User: The target is a beta-lactamase from Campylobacter concisus: MLQPSELVSRAKEYEKASKLYFKACKLDFADACNNLASLYDDALGVEKDDEVAFRYYNKACRLDSASGCKHLAYFYYHGIGTKKDKKLSKKELNKACKLGLKEACEIVRDFH
The starting nanobody, numbered sequentially along its chain, is: EVQLVESGGGLVQAGGSLRLSCVASGITGRNGERAWYRQPPGNERDWVATIFRTWTGYADSVKGRFTVSRDNAKNTLYLQMNSLEPEDTATYYCWDKRLQIWGQGTLVTVSS

Here is the predicted structure of the unmutated complex.
């Protein structure tokens, strides 16, 4: 379990990271968009915001981040930050597979 | 600084079972992706299993025999390995996608 001073230090690190990821995502670096989304998704350095996370995962996926596509698929599957849509979920998960994520290919094969 | 520490490896007879653990020391978030890889002696590191929120994926060689799971409260990833075969002999590594860090590895030796 982290000490209170370590928790504050970690929160400041994530907040600083979010600002850097925001700038890089504006420059269309796919991984930055994905990482920014994950901070909103997990409330790391920013307040949790599933709609913001959805938007940045979507941008990451449009920029061919395989991880972004996988996260986007999960959000569609469960209706997190967006309307539930299993057809779009499968579509984006297939894109993650084609972009090289082996686990995405396996998950798509067993898609329910 | 976040570290991943694997444990639970050892020598086991073919047909036996082992449960591997991977504990993260620090804040890693709850919604991210963790995976198990293994490196047989003299070979490349191979993907074994991934857990991504509630979705899991397995390499064909371990599907049906291995189960990956996660306890977020303990910040721990597990790999339950059943029906072990000599071909499962390897150093098993834990991987965190967000942080792009590996654990130190835990050796599993399966004798006939």
């Amino acid at each position: 379990m982290l000490q209170p001073s370590e928790l504050v230090s970690r929160a400041k690190e994530y907040e600083k990271a979010s600002k850097l990821y925001f700038k890089a995502c504006k420059l269309d670096f796919a991984d930055a968009c994905n990482n920014l989304a994950s901070l909103y998704d997990d409330a790391l350095g920013v307040e949790k915001d599933d709609e913001v996370a959805f938007r940045y995962y979507n941008k990451a996926c449009r920029l061919d981040s395989a991880s972004g596509c996988k996260h986007l698929a999960y959000f569609y599957y469960h209706g997190i930050g967006t309307k539930k849509d299993k057809k779009l979920s499968k579509k984006e998960l297939n894109k993650a597979c084609k972009l090289g994520l082996k686990e995405a290919c396996e998950i798509v094969r067993d898609f329910h | 600084e976040v570290q991943l520490v694997e444990s639970g490896g050892g020598l086991v007879q073919a047909g036996g079972s082992l449960r591997l653990s991977c504990v993260a020391s620090g804040i890693t978030g709850r919604n991210g992706e963790r995976a198990w890889y293994r490196q047989p002696p003299g070979n490349e590191r191979d993907w074994v299993a991934t857990i991504f929120r509630t979705w899991t994926g397995y390499a064909d060689s371990v599907k049906g025999r291995f189960t990956v799971s996660r306890d977020n409260a303990k910040n721990t990833l597990y790999l339950q390995m059943n029906s072990l075969e000599p071909e499962d002999t390897a150093t098993y590594y834990c991987w965190d996608k967000r942080l792009q860090i590996w654990g130190q590895g835990t050796l599993v030796t399966v004798s006939s």

Expert: All structures and effects on binding here are computed, so they are plausible estimates and not measurements.

User: What does Ile27→Tyr/Gly57→Lys/Tyr58→Arg do to the nanobody?

Expert: It is predicted to bind far worse, with no reliable docking arrangement. Originally, Ile27 in CDR1 rests against the target's Leu2, Leu7 and Arg10, while in CDR2 Gly57 grazes the target's Glu106 and the Tyr58 backbone hydrogen-bonds to it. No single edit can be blamed, and the starting design remains the baseline.

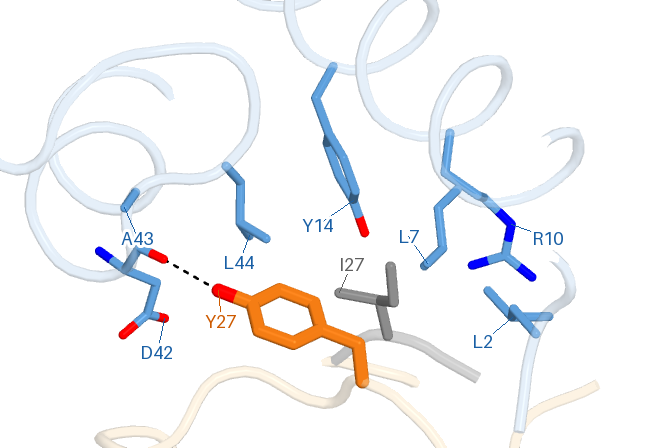
Ile27→Tyr near the target's Leu2, Leu7, Arg10 and Tyr14, with the old side chain gray, the new one orange and target residues blue. These views use one predicted model apiece and draw its polar contacts as dashes; a bond that most other predictions lack is treated as absent in the text.

User: What about Thr50→Gly?

Expert: This is predicted to be strongly deleterious. Thr50 in CDR2 lies against the target's Glu103, and with glycine no dependable pose emerges. Removing the side chain may leave a gap and loosen the base of the loop.

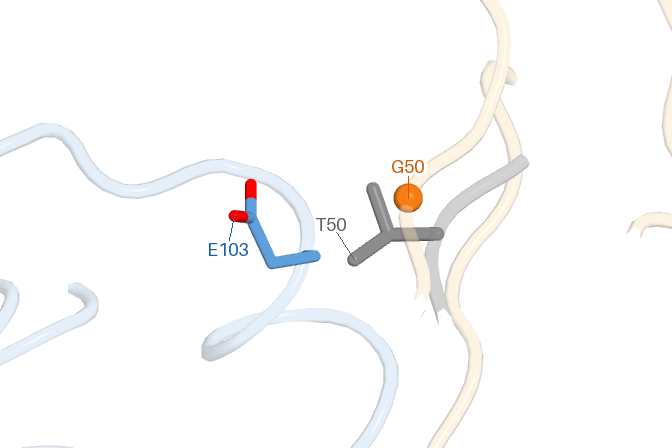
Thr50→Gly beside the target's Glu103.

User: And Phe52→Tyr?

Expert: It is expected to enhance affinity greatly, and becomes the baseline. This CDR2 ring keeps its contacts with the target's Lys70, His71 and Tyr74. Elsewhere, the binder's Glu33 gains a hydrogen bond to the target's His71, and its Asn31 settles against the target's Asp41. The added hydroxyl may suit these polar surroundings, though it shows no hydrogen bond of its own here.

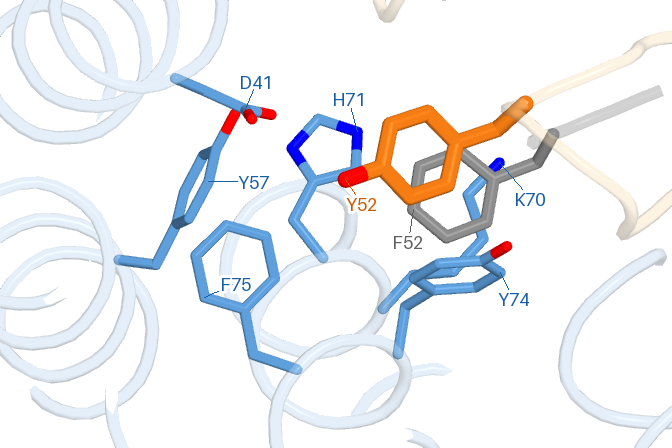
Phe52→Tyr among the target's Asp41, Lys70, His71 and Tyr74.

User: How does Gly29→Pro/Gly57→Ser/Tyr58→Ser fare?

Expert: It is predicted to bind worse than the baseline. Pro29 in CDR1 presses on the target's Asp42 and Leu44, and Ser57 on its Glu103 and Glu106, where the glycines made only glancing contact. However, binder position 58 loses its backbone hydrogen bond to Glu106, and the binder's Ile27 loses its hold on the target's Arg10 and Tyr14. These losses may outweigh the gains.

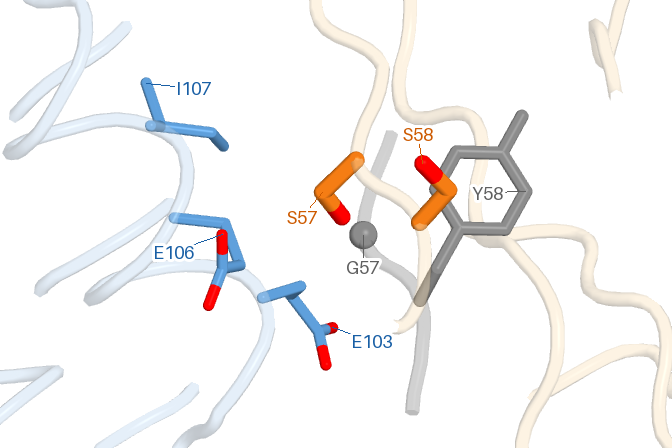
Gly57→Ser/Tyr58→Ser near the target's Glu103, Glu106 and Ile107.

User: What happens with Asn31→Leu/Thr50→Asn/Leu99→Phe?

Expert: A large drop in affinity is predicted. Asn31 in CDR1 hydrogen-bonds to the target's Asp41 and Asp42, whereas leucine finds no lasting contact. Asn50 adds a hydrogen bond to the target's Glu103, and Phe99 in CDR3 reaches its Tyr14, Leu39 and Leu44, but the binder's Ile27 loses its packing. Losing the amide that serves both aspartates is a plausible cause, though it is not isolated.

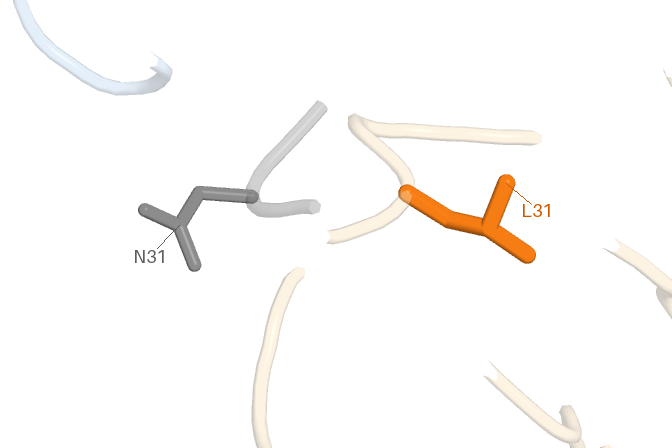
Asn31→Leu, with the old binder laid onto the new pose and no target residue near enough to draw.

User: What does Thr28→Asn do?

Expert: It is expected to reduce affinity. Thr28 in CDR1 only brushes the target, while Asn28 makes a backbone hydrogen bond to the target's Tyr14. Meanwhile the neighboring Ile27 comes away from the target's Leu2, Leu7 and Arg10, suggesting that the loop rearranges at a net cost.

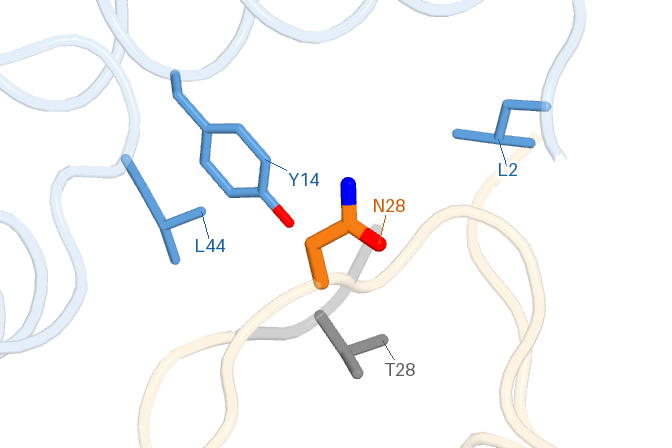
Thr28→Asn near the target's Leu2, Tyr14 and Leu44.

User: And Glu33→His?

Expert: That design is predicted to bind much worse, and cannot be placed with confidence. Glu33 in CDR1 forms a salt bridge with the target's Lys70 and a hydrogen bond with its His71. Histidine lacks the negative charge, which probably matters more than escaping repulsion from the target's nearby Glu103.

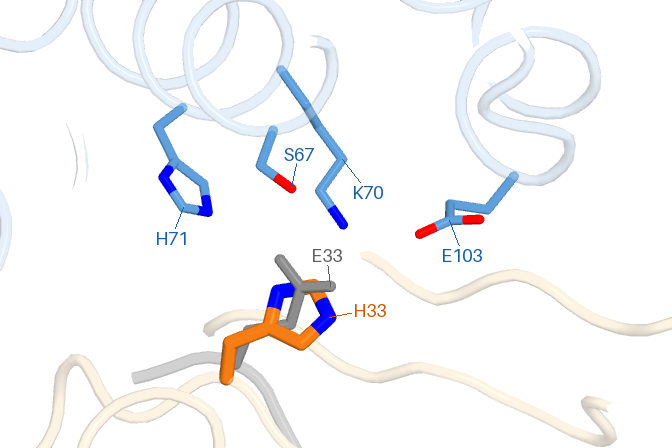
Glu33→His laid onto the earlier pose, beside the target's Lys70, His71 and Glu103.

User: How about Thr54→Asp?

Expert: The edit is predicted to be neutral, so the baseline stays. Both residues hydrogen-bond from CDR2 to the target's Tyr74. Aspartate also leans against that residue, with no evident benefit.

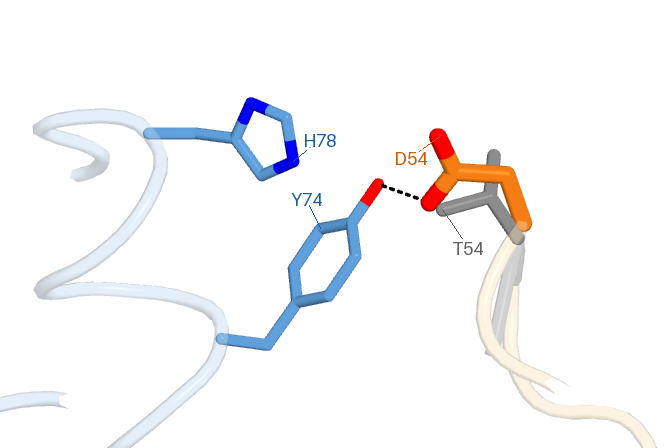
Thr54→Asp beside the target's Tyr74 and His78.

User: What about Gly57→Ser alone?

Expert: Predicted binding is about the same, and the edit is not kept. Serine fits against the target's Glu103, Glu106 and Ile107, where glycine hardly reaches, while the binder's Trp55 loses contact with the target's Lys70. This suggests the earlier design containing Ser57 suffered from Pro29, Ser58 or the combination.

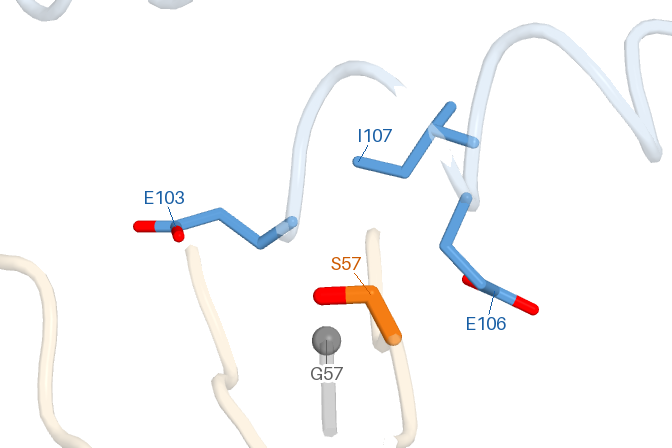
Gly57→Ser near the target's Glu103, Glu106 and Ile107.

User: What does Arg53→Trp do?

Expert: It is expected to reduce affinity sharply, leaving no trustworthy pose. Arg53 in CDR2 forms a salt bridge with the target's Asp41 and lies along its Tyr74. Tryptophan could in principle stack on a tyrosine, but it cannot replace the charge, and its rigid bulk may fit poorly.

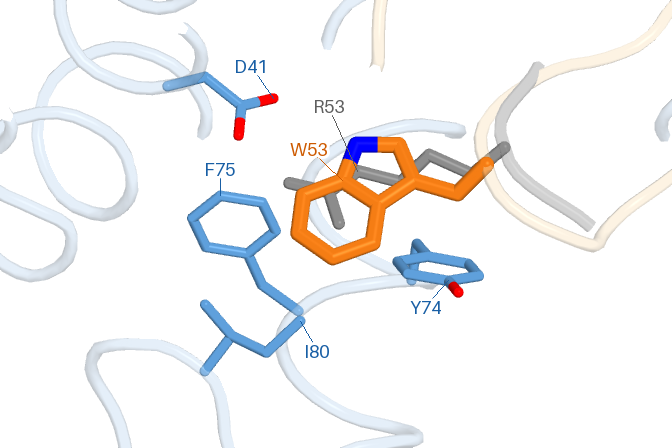
Arg53→Trp among the target's Asp41, Tyr74, Phe75 and Ile80.

User: And Gly29→Pro/Gly57→Trp/Leu99→Asp?

Expert: Together they are predicted to be highly deleterious. The pose shifts, with Trp57 against the target's Tyr74 and Ile107, while Pro29 and Asp99 lose even the light contacts of their predecessors. CDR1 gives up backbone hydrogen bonds to the target's Tyr14 and Asp42. The large indole might displace the binder, but the other edits could also contribute.

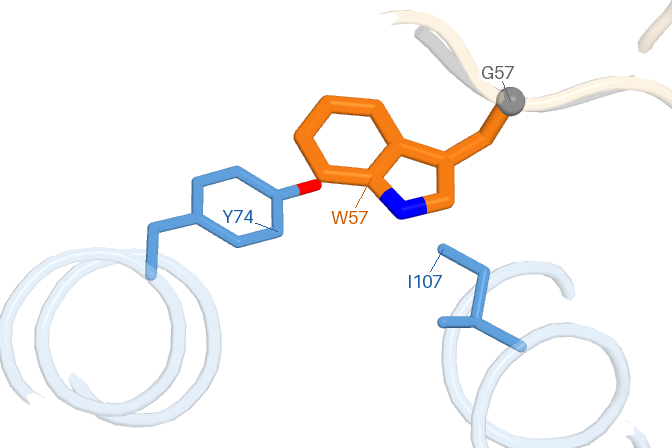
Gly57→Trp near the target's Tyr74 and Ile107, with the old binder laid onto the new pose.

User: What happens with Arg98→Leu?

Expert: This design is predicted to bind better and becomes the baseline. Arg98 in CDR3 hydrogen-bonds to the target's Ser38 and forms a salt bridge with its Asp42. Leucine trades these for packing against the target's Asn35 and Leu39, and the binder's Tyr52 gains a hydrogen bond to the target's Asp41. Arginine's polar contacts may not have repaid the cost of shedding water and immobilizing a long side chain.

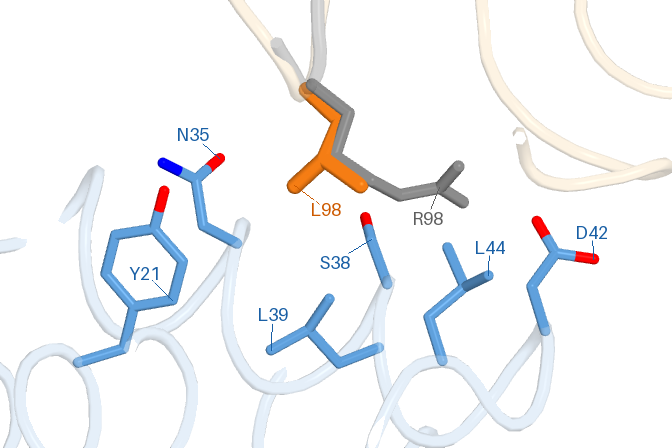
Arg98→Leu near the target's Asn35, Ser38, Leu39 and Asp42.

User: How does Glu33→Asp/Thr54→Asp/Gly57→Ser fare?

Expert: The combination is predicted to be beneficial, and all three edits enter the baseline. Asp33 keeps the bonds to the target's Lys70 and His71 and now also nestles against His71. Asp54 and Ser57 add the same packing as before. The framework's Asp60 and Lys63 pick up salt bridges to the target's Arg109 and Asp110, respectively, though Leu98 slips off the target's Leu39. Asp54 and Ser57 were each neutral on an earlier baseline, which hints at Asp33 or a joint effect, but Asp33 is not tested alone.

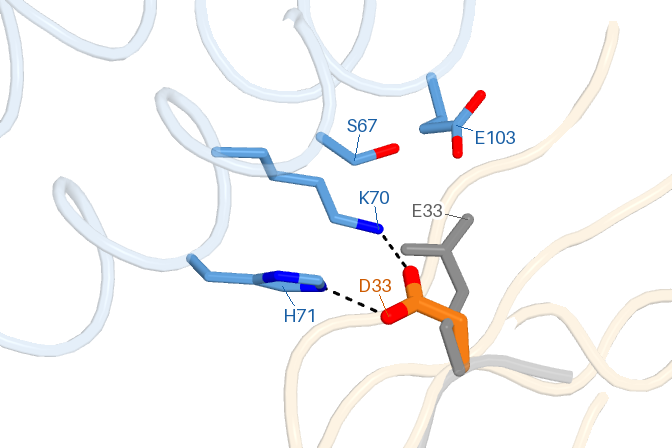
Glu33→Asp beside the target's Ser67, Lys70, His71 and Glu103.

User: What about Ile27→Met?

Expert: No real change in affinity is expected. Methionine keeps the contacts with the target's Arg10 and Tyr14, including the backbone hydrogen bond, and swaps its Leu7 for its Leu44. That looks like an even trade of hydrophobic contact, and Ile27 stays.

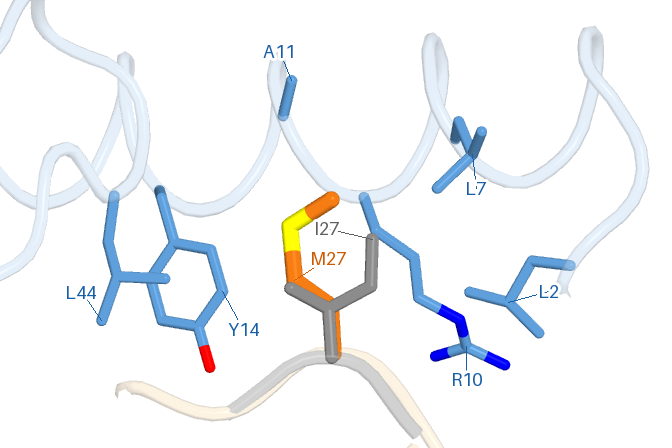
Ile27→Met among the target's Leu7, Arg10, Tyr14 and Leu44.

User: And Ile27→Val?

Expert: This is also predicted to be neutral, leaving the baseline unchanged. The shorter valine misses the target's Leu7 but holds its Arg10 and Tyr14, so the Leu7 contact seems dispensable.

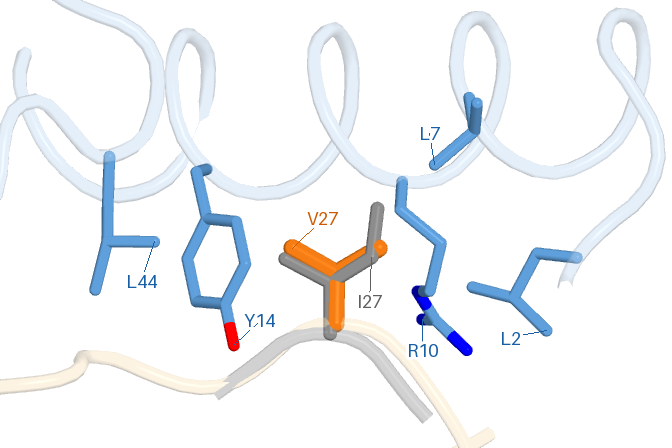
Ile27→Val near the target's Leu7, Arg10 and Tyr14.

User: What does Asp54→Ile/Thr56→Gln/Leu98→Gln do?

Expert: It is predicted to bind worse. Ile54 still touches the target's Tyr74 but loses the hydrogen bond, and CDR2 position 56 remains at the fringe. Gln98 exchanges packing on the target's Asn35 for hydrogen bonds to its Ser38 and Asp42, much like the earlier arginine. The lost bond or the return to a polar residue at 98 could each be responsible.

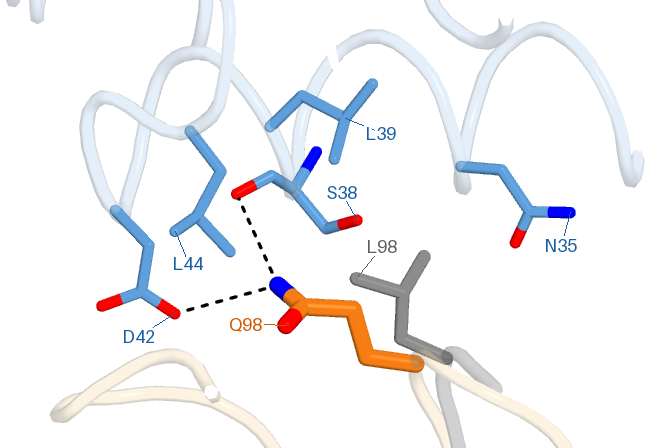
Leu98→Gln near the target's Asn35, Ser38, Leu39 and Asp42.

User: How about Tyr52→Thr?

Expert: The edit is expected to reduce affinity substantially. Tyr52 hydrogen-bonds to the target's Asp41 and packs against its His71 and Tyr74. Threonine instead contacts and hydrogen-bonds to its Lys70, and the binder's Asp33 loses its packing on His71. A hydroxyl apparently cannot stand in for the ring's reach and surface.

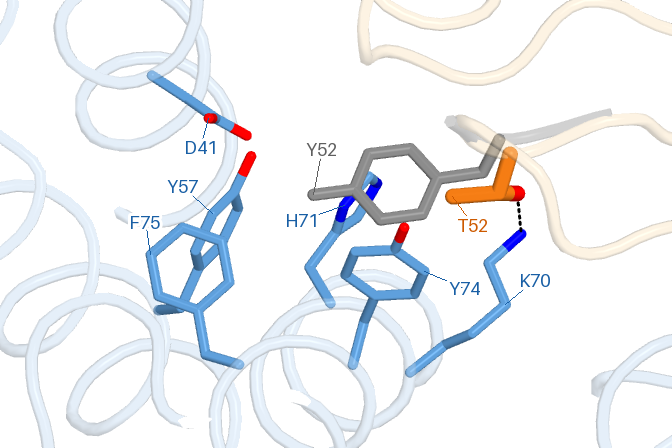
Tyr52→Thr among the target's Asp41, Lys70, His71 and Tyr74.

User: And Asp54→Asn?

Expert: It is predicted to be neutral, and Asp54 stays. Asparagine preserves both the hydrogen bond and the packing with the target's Tyr74, so charge seems unimportant here.

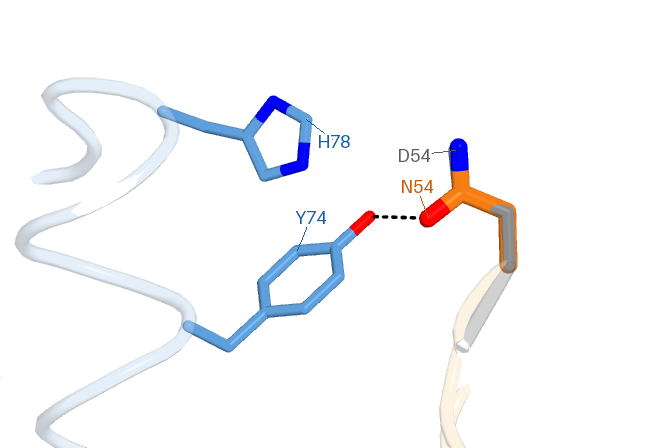
Asp54→Asn beside the target's Tyr74 and His78.

User: Which design is best overall, and what does this target want from a binder?

Expert: The best carries Glu33→Asp/Phe52→Tyr/Thr54→Asp/Gly57→Ser/Arg98→Leu, and is predicted to bind far better than the start.
Its sequence is: EVQLVESGGGLVQAGGSLRLSCVASGITGRNGDRAWYRQPPGNERDWVATIYRDWTSYADSVKGRFTVSRDNAKNTLYLQMNSLEPEDTATYYCWDKLLQIWGQGTLVTVSS

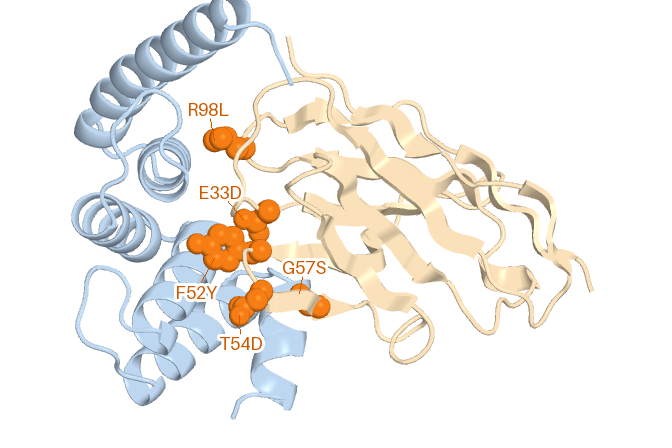
The final complex, with the target pale blue, the binder pale orange and side chains that differ from the start as orange spheres.

The predictions favor an interface carried mainly by CDR1 and CDR2. At its center, the binder's Asn31 bonds to the target's Asp41 and Asp42, an acidic residue at binder position 33 pairs with the target's Lys70 and His71, and Arg53 bridges to Asp41. Binder position 52 prefers an aromatic ring against the target's His71 and Tyr74, with tyrosine ahead of phenylalanine.

Around this center, the models accept isoleucine, methionine or valine at binder position 27, threonine, aspartate or asparagine at 54, and glycine or serine at 57. At 98, they prefer leucine to arginine. The binder's Trp55 covers the target's Ala73, Tyr74, Tyr77, Leu93 and Ile107, and the framework's Trp47, Asp60 and Lys63 engage the target's Lys102 to Asp110 stretch, although no edit tests these four residues.

The predictions argue against histidine at binder position 33, tryptophan at 53, a small residue at 52, glycine at 50 and asparagine at 28. Proline at 29, leucine at 31 and large residues at 57 appear only in unfavorable combinations, so the case against them is less certain.